The target was a bacterial YcfA family protein.

Target sequence: MRIVRPRKDVETALENKGFRKNNNDHRKFVYYSLSGKKTSIWTKTSHGTSHKDISLDNLKKMAKQCRLTLQDFCDLLDCPLSREEYEQRMVSGGYIMLKQI

Starting minibinder sequence: DEEQEELFEEVVEKGKEIMKKLANADVSLRQFSREEDGEMIYDFLLQDDAEEFVSLFIDLDEDGEVEVQVNDEEAEPIEAVEKFEEKAAELVQ

Predicted structure:
Amino acid sequence: MRIVRPRKDVETALENKGFRKNNNDHRKFVYYSLSGKKTSIWTKTSHGTSHKDISLDNLKKMAKQCRLTLQDFCDLLDCPLSREEYEQRMVSGGYIMLKQI
Amino acid sequence: DEEQEELFEEVVEKGKEIMKKLANADVSLRQFSREEDGEMIYDFLLQDDAEEFVSLFIDLDEDGEVEVQVNDEEAEPIEAVEKFEEKAAELVQ
């Protein structure tokens, strides 16, 4: 588990996993479902004072905003947790509602 | 911090009261909580048939600070609940 991560790497990883950058405010990233629908799940990469790196404490805050443990959030960023499995977890946890049932 | 814990409980209870008022409205309602290692999260979600949503996410972190999101915004805890109620009323109209 990395203690500190480059902000740009985190942002790229989030975009690869279905988060879209919101240009209106402060590097917000909003999760869009596999079907392309906006969800209520969002996080931001502007935590703390560093513009280049995201600290462990800020990664913990981002993980909670993504409704994940820190380890699972790191797995999301590092590839082992796929976007498809992430979405399945968010639906089964009740954090998003999809009409497809 | 006891003051922040009381604030968290106040915001959560106000959120629950708002959800109870909407129990018979034509919206889908979800309420979820998670508690682990002194951290607590409450997540309230309303969604209509057009897939418009209103959400309130309440976090009490391990440092004892309360953070609240209403839809895609952060706000002071009591202000966020007021925005949540206003947005919820608009959704069910």

All structures and outcomes came from comparing computed models, and none was measured.

## Trial 1: Position 52

Glu52Tyr, in the binder's third strand, lowered predicted affinity. Neither side chain made steady contact with the target, but nearby binder residues Asp49 and Glu51 lost contacts with target Lys99, suggesting an indirect cost. The starting design remained the running best.

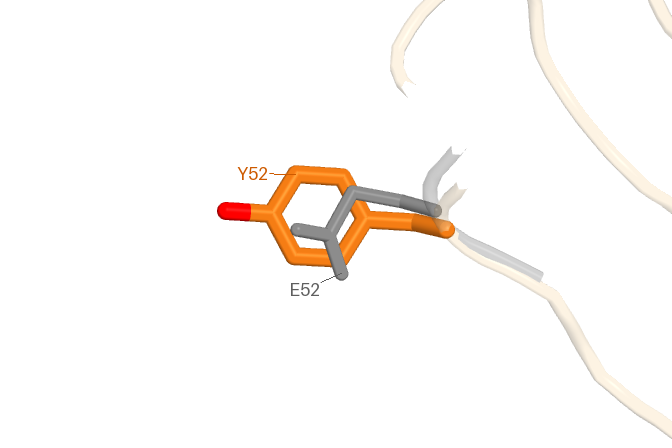
Glu52Tyr, with the old side chain gray and the new one orange; target residues, otherwise blue, are too distant to appear. Throughout, dashed lines are the polar contacts of just the one model drawn; the text goes by what most predictions agree on, which may be fewer bonds.

## Trial 2: Position 49

With Asp49Tyr, the modelled interaction got weaker. This loop residue hydrogen-bonded to target Lys99 through its backbone both before and after the replacement. The contacts left the decline unexplained, although removing a negative charge near a lysine may have contributed.

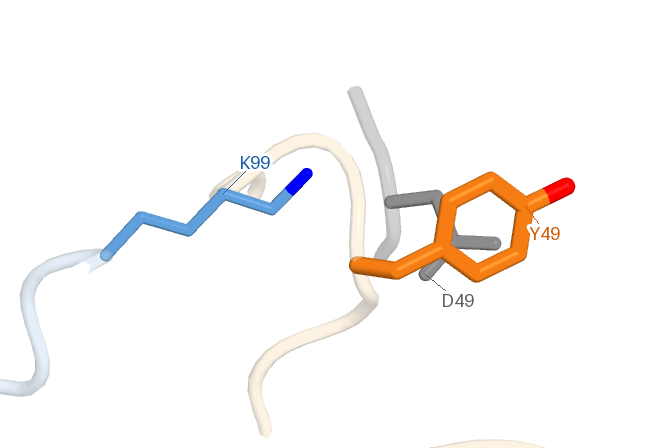
Asp49Tyr beside target Lys99.

## Trial 3: Position 53

Phe53Tyr gave lower predicted affinity. The third-strand ring still lay against target Thr39 and Ser40, and its new hydroxyl hydrogen-bonded to the Thr39 backbone. A hydroxyl must shed water to enter an interface, and this bond may not have repaid that cost.

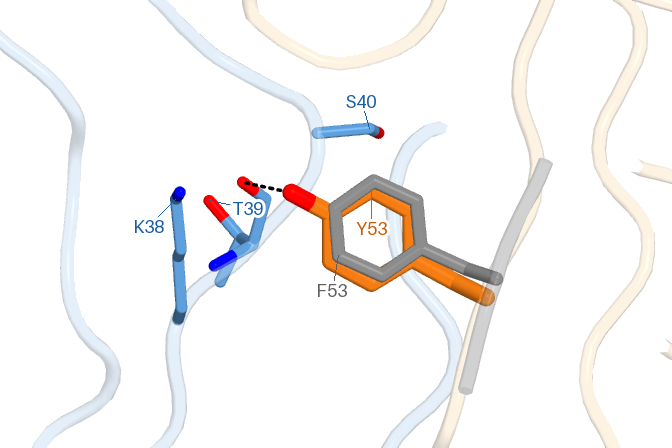
Phe53Tyr with target Lys38, Thr39 and Ser40.

## Trial 4: Position 32

Phe32Ile strengthened the modelled interaction and became the running best. This first-strand position kept its contact with target Tyr95 while exchanging Gly93 for Gly94. Binder Arg34 also gained contacts, resting against target Arg67 and hydrogen-bonding to Tyr95 and the Lys64 backbone. The smaller, branched side chain may have let the strand settle more closely.

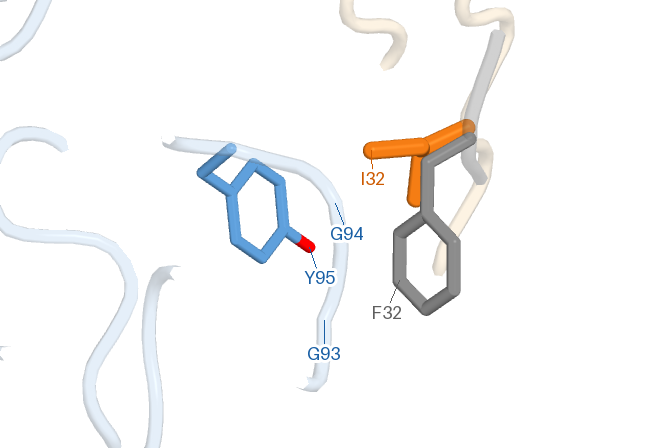
Phe32Ile with target Gly93, Gly94 and Tyr95.

## Trial 5: Position 47

Predicted affinity rose with Gln47Phe, which was carried forward. In the second strand, glutamine had touched target Met97 and hydrogen-bonded to its backbone. Phenylalanine gave up that bond but lay against both Ile96 and Met97. Covering these hydrophobic residues was apparently worth more than the polar contact.

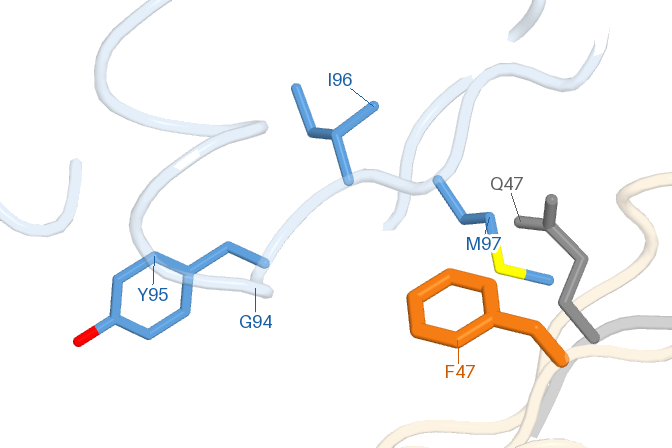
Gln47Phe alongside target residues Gly94 to Met97.

## Trial 6: Position 62

Glu62Leu left predicted affinity essentially unchanged and was not kept. The loop glutamate had touched target Lys60 while sitting near the like charge of target Asp57; leucine made no steady contact. Relief from repulsion may have offset the loss of a useful contact.

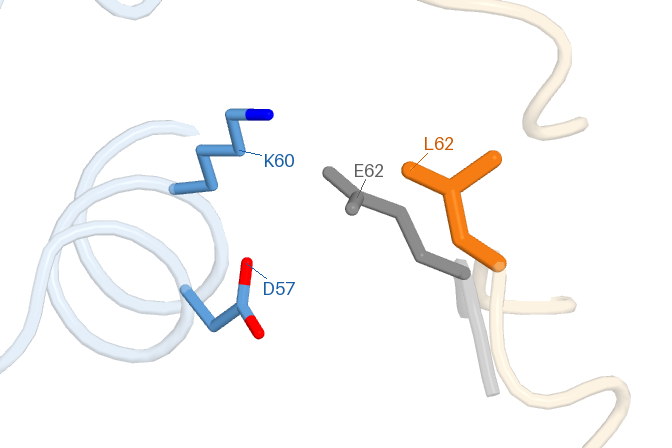
Glu62Leu near target Asp57 and Lys60.

## Trial 7: Positions 55 and 72

Ser55Arg + Asp72Met made the modelled interaction far weaker. In the running best, third-strand Ser55 only grazed target Ser40, while loop residue Asp72 formed a salt bridge with target Lys38 and a backbone hydrogen bond to target Lys28. The variant could not be placed reliably on the target. Crowding by arginine or loss of the salt bridge could have been responsible, but the effects were inseparable.

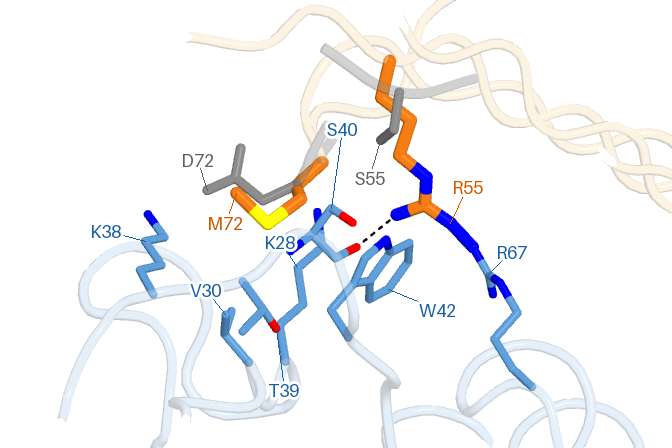
Ser55Arg + Asp72Met with target residues including Lys28, Lys38, Ser40 and Trp42.

## Trial 8: Position 52

Glu52Tyr, now in a binder carrying Ile32 and Phe47, again lowered predicted affinity. Unlike glutamate, the tyrosine reached target Thr39 and Ser40. Binder Asp49 and Ala50 also gained contacts with target Lys99, but binder Glu51 lost its hold on target Leu98 and Lys99. The rearrangement seemed to cost more than it returned.

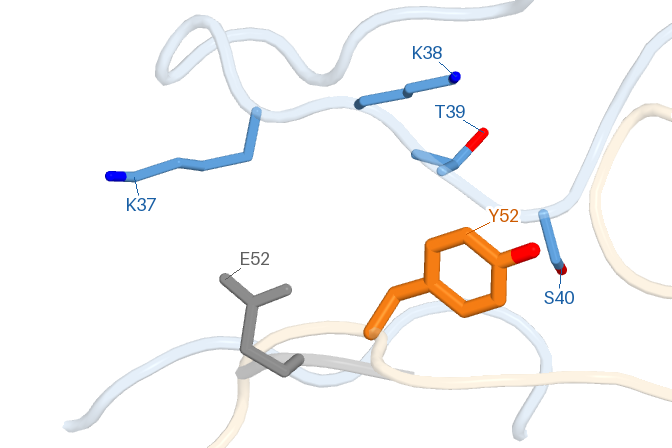
Glu52Tyr alongside target residues Lys37 to Ser40.

## Trial 9: Position 41

After Ile41Glu, predicted affinity was far lower. The second-strand isoleucine had rested against target Lys64, whereas the variant yielded no dependable binding geometry. An acid beside a lysine can look attractive, but a charge here may have been costly to bury or repelled by nearby binder Asp43.

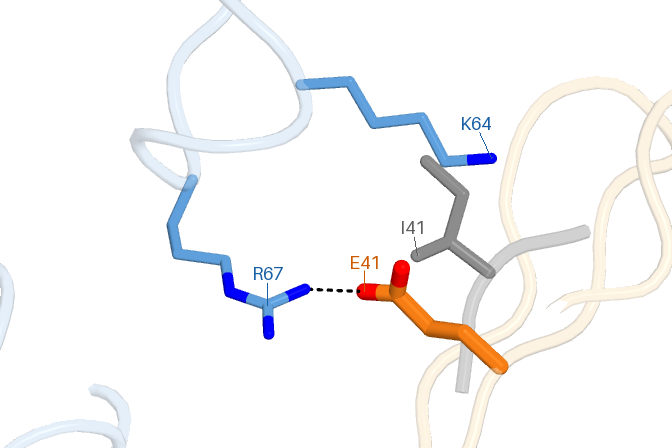
Ile41Glu with target Lys64 and Arg67.

## Trial 10: Positions 52 and 59

Glu52Tyr + Asp59Phe produced a stronger modelled interaction, and both replacements entered the running best. Position 52 had no steady target contact before or after. At third-strand position 59, a salt bridge to target Lys64 gave way to a ring lying against Lys61, Lys64 and Gln65. The backbone of binder Leu60 gained a hydrogen bond to target Lys64, and binder Gln69 switched its hydrogen bond from target Trp42 to Gln65.

Because Glu52Tyr alone had been unfavorable in the same background, Phe59 probably supplied the gain. Lysine carries its charge at the end of a long hydrocarbon stem, which can offer an aromatic ring a good packing surface.

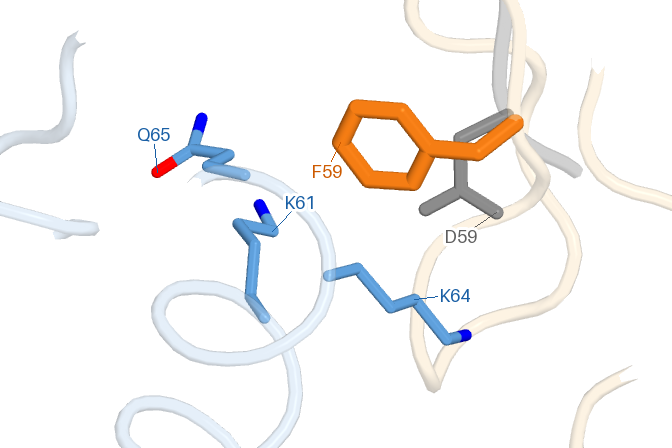
Asp59Phe with target Lys61, Lys64 and Gln65.

## Trial 11: Position 72

Asp72Glu made no appreciable difference to predicted affinity, so aspartate stayed. The longer residue preserved the backbone hydrogen bond to target Lys28 but lost the packing and salt bridge with Lys38. That bridge was perhaps dispensable, or balanced by a new one between binder Asp49 and target Lys99.

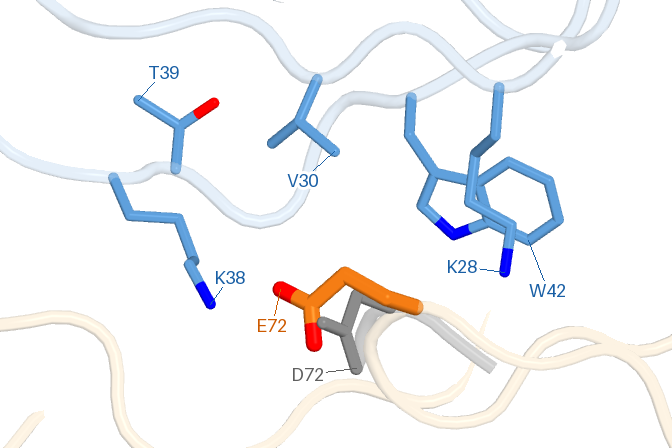
Asp72Glu with target residues including Lys28, Lys38 and Trp42.

## Trial 12: Positions 59 and 74

The modelled interaction weakened sharply with Phe59Gln + Glu74Val. Glutamine merely brushed target Lys64, where phenylalanine had spanned Lys61, Lys64 and Gln65, and binder Leu60 lost its backbone hydrogen bond. Loop position 74 touched target Trp42 with either side chain. The contacts pointed toward loss of the ring, although a cost from Val74 could not be excluded.

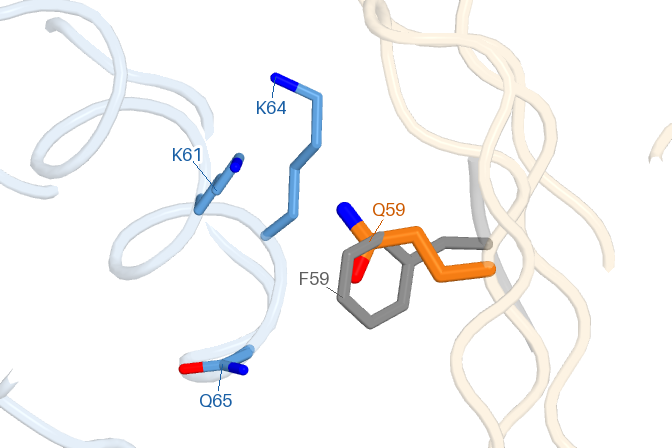
Phe59Gln with target Lys61, Lys64 and Gln65.

## Trial 13: Position 41

With Ile41Gln, predicted affinity stayed about level, and the running best stood. Glutamine lay against target Lys64 as isoleucine had. Since glutamine resembles glutamate in shape, the result of Ile41Glu probably reflected negative charge more than polarity or size.

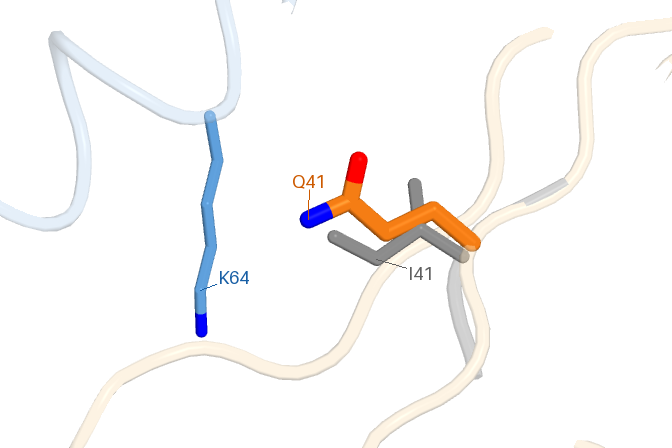
Ile41Gln beside target Lys64.

## Trial 14: Positions 32 and 57

Ile32Tyr + Phe57Tyr greatly lowered predicted affinity. Tyr32 retained contact with target Gly94 but lost Tyr95. In the third strand, Tyr57 still touched target Lys64 and Arg67 and added a hydrogen bond to the Lys64 backbone, but no longer reached Gln65. Binder Arg34 lost its own bond to that backbone and its contact with Arg67. Either tyrosine might have displaced it.

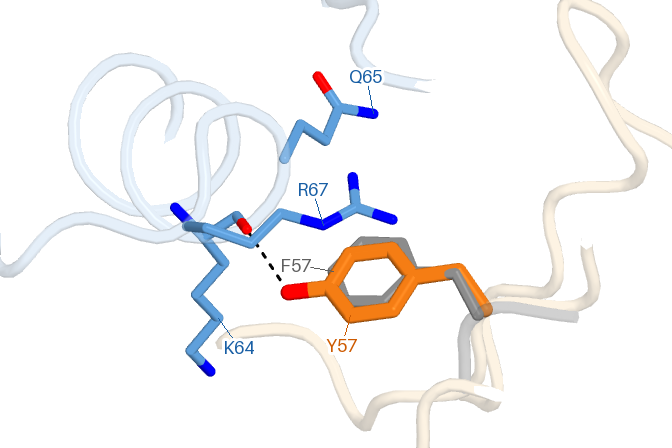
Phe57Tyr with target Lys64, Gln65 and Arg67.

## Trial 15: Position 32

Ile32His weakened the modelled interaction. Histidine touched target Tyr95 but not Gly94, and contacts elsewhere disappeared, including that of binder Phe59 with target Lys64. Taken with the phenylalanine and tyrosine variants, this suggested that a branched aliphatic side chain fitted here better than a flat ring.

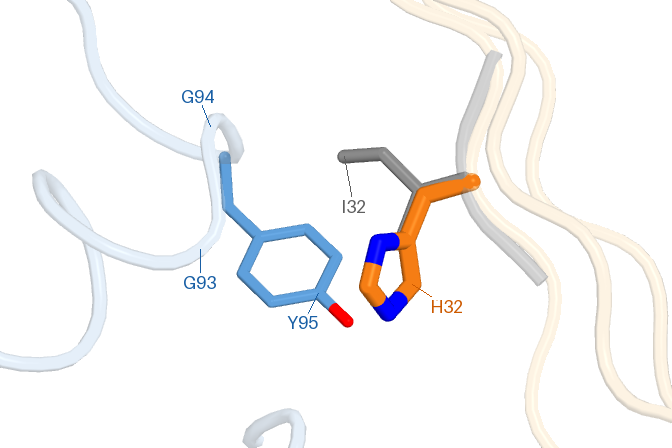
Ile32His with target Gly93, Gly94 and Tyr95.

## Trial 16: Position 30

Arg30His left the modelled interaction about as strong as before and was not adopted. Both first-strand residues hydrogen-bonded to the backbone of target Gly94, and histidine also rested against it. Arginine's length and charge therefore seemed unnecessary here.

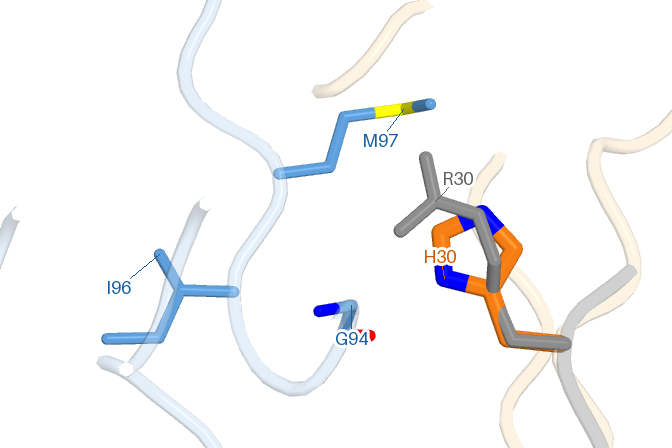
Arg30His with target Gly94, Ile96 and Met97.

## The final design

The best design overall carried Phe32Ile + Gln47Phe + Glu52Tyr + Asp59Phe, and its predicted affinity was far higher than that of the starting design.

Final sequence: DEEQEELFEEVVEKGKEIMKKLANADVSLRQISREEDGEMIYDFLLFDDAEYFVSLFIFLDEDGEVEVQVNDEEAEPIEAVEKFEEKAAELVQ

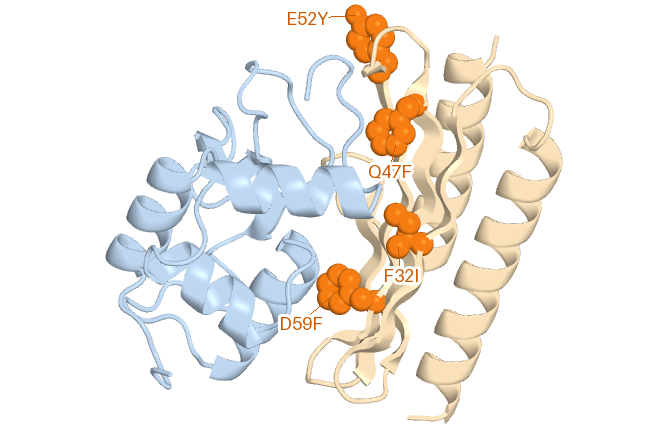
The final complex, with the target pale blue, the binder pale orange and the replaced side chains as orange spheres.

For this target, the predictions favored nonpolar side chains along the binder's strands: a branched Ile32 against target Gly94 and Tyr95, Phe47 over target Ile96 and Met97, and probably Phe59 across target Lys61, Lys64 and Gln65. Binder Phe53 and Phe57 extended this surface, while Tyr52 showed no benefit of its own. The modelled polar contacts included binder Arg34 with target Lys64 and Tyr95, binder Asp43 with target Arg67, and backbone bonds from binder Asn71 and Asp72 to target Trp42 and Lys28, respectively.

The models tolerated His30, Gln41, Leu62 and Glu72 in the binder. They disfavored a negative charge at 41, rings at 32, and tyrosine introduced alone at 49, 52 or 53. Arg55, Tyr57, Gln59, Met72 and Val74 also warranted caution, although each was tested only in a pair. Overall, the predictions rewarded well-fitted nonpolar packing more than added hydrogen bonds or charges, even beside the target's lysines.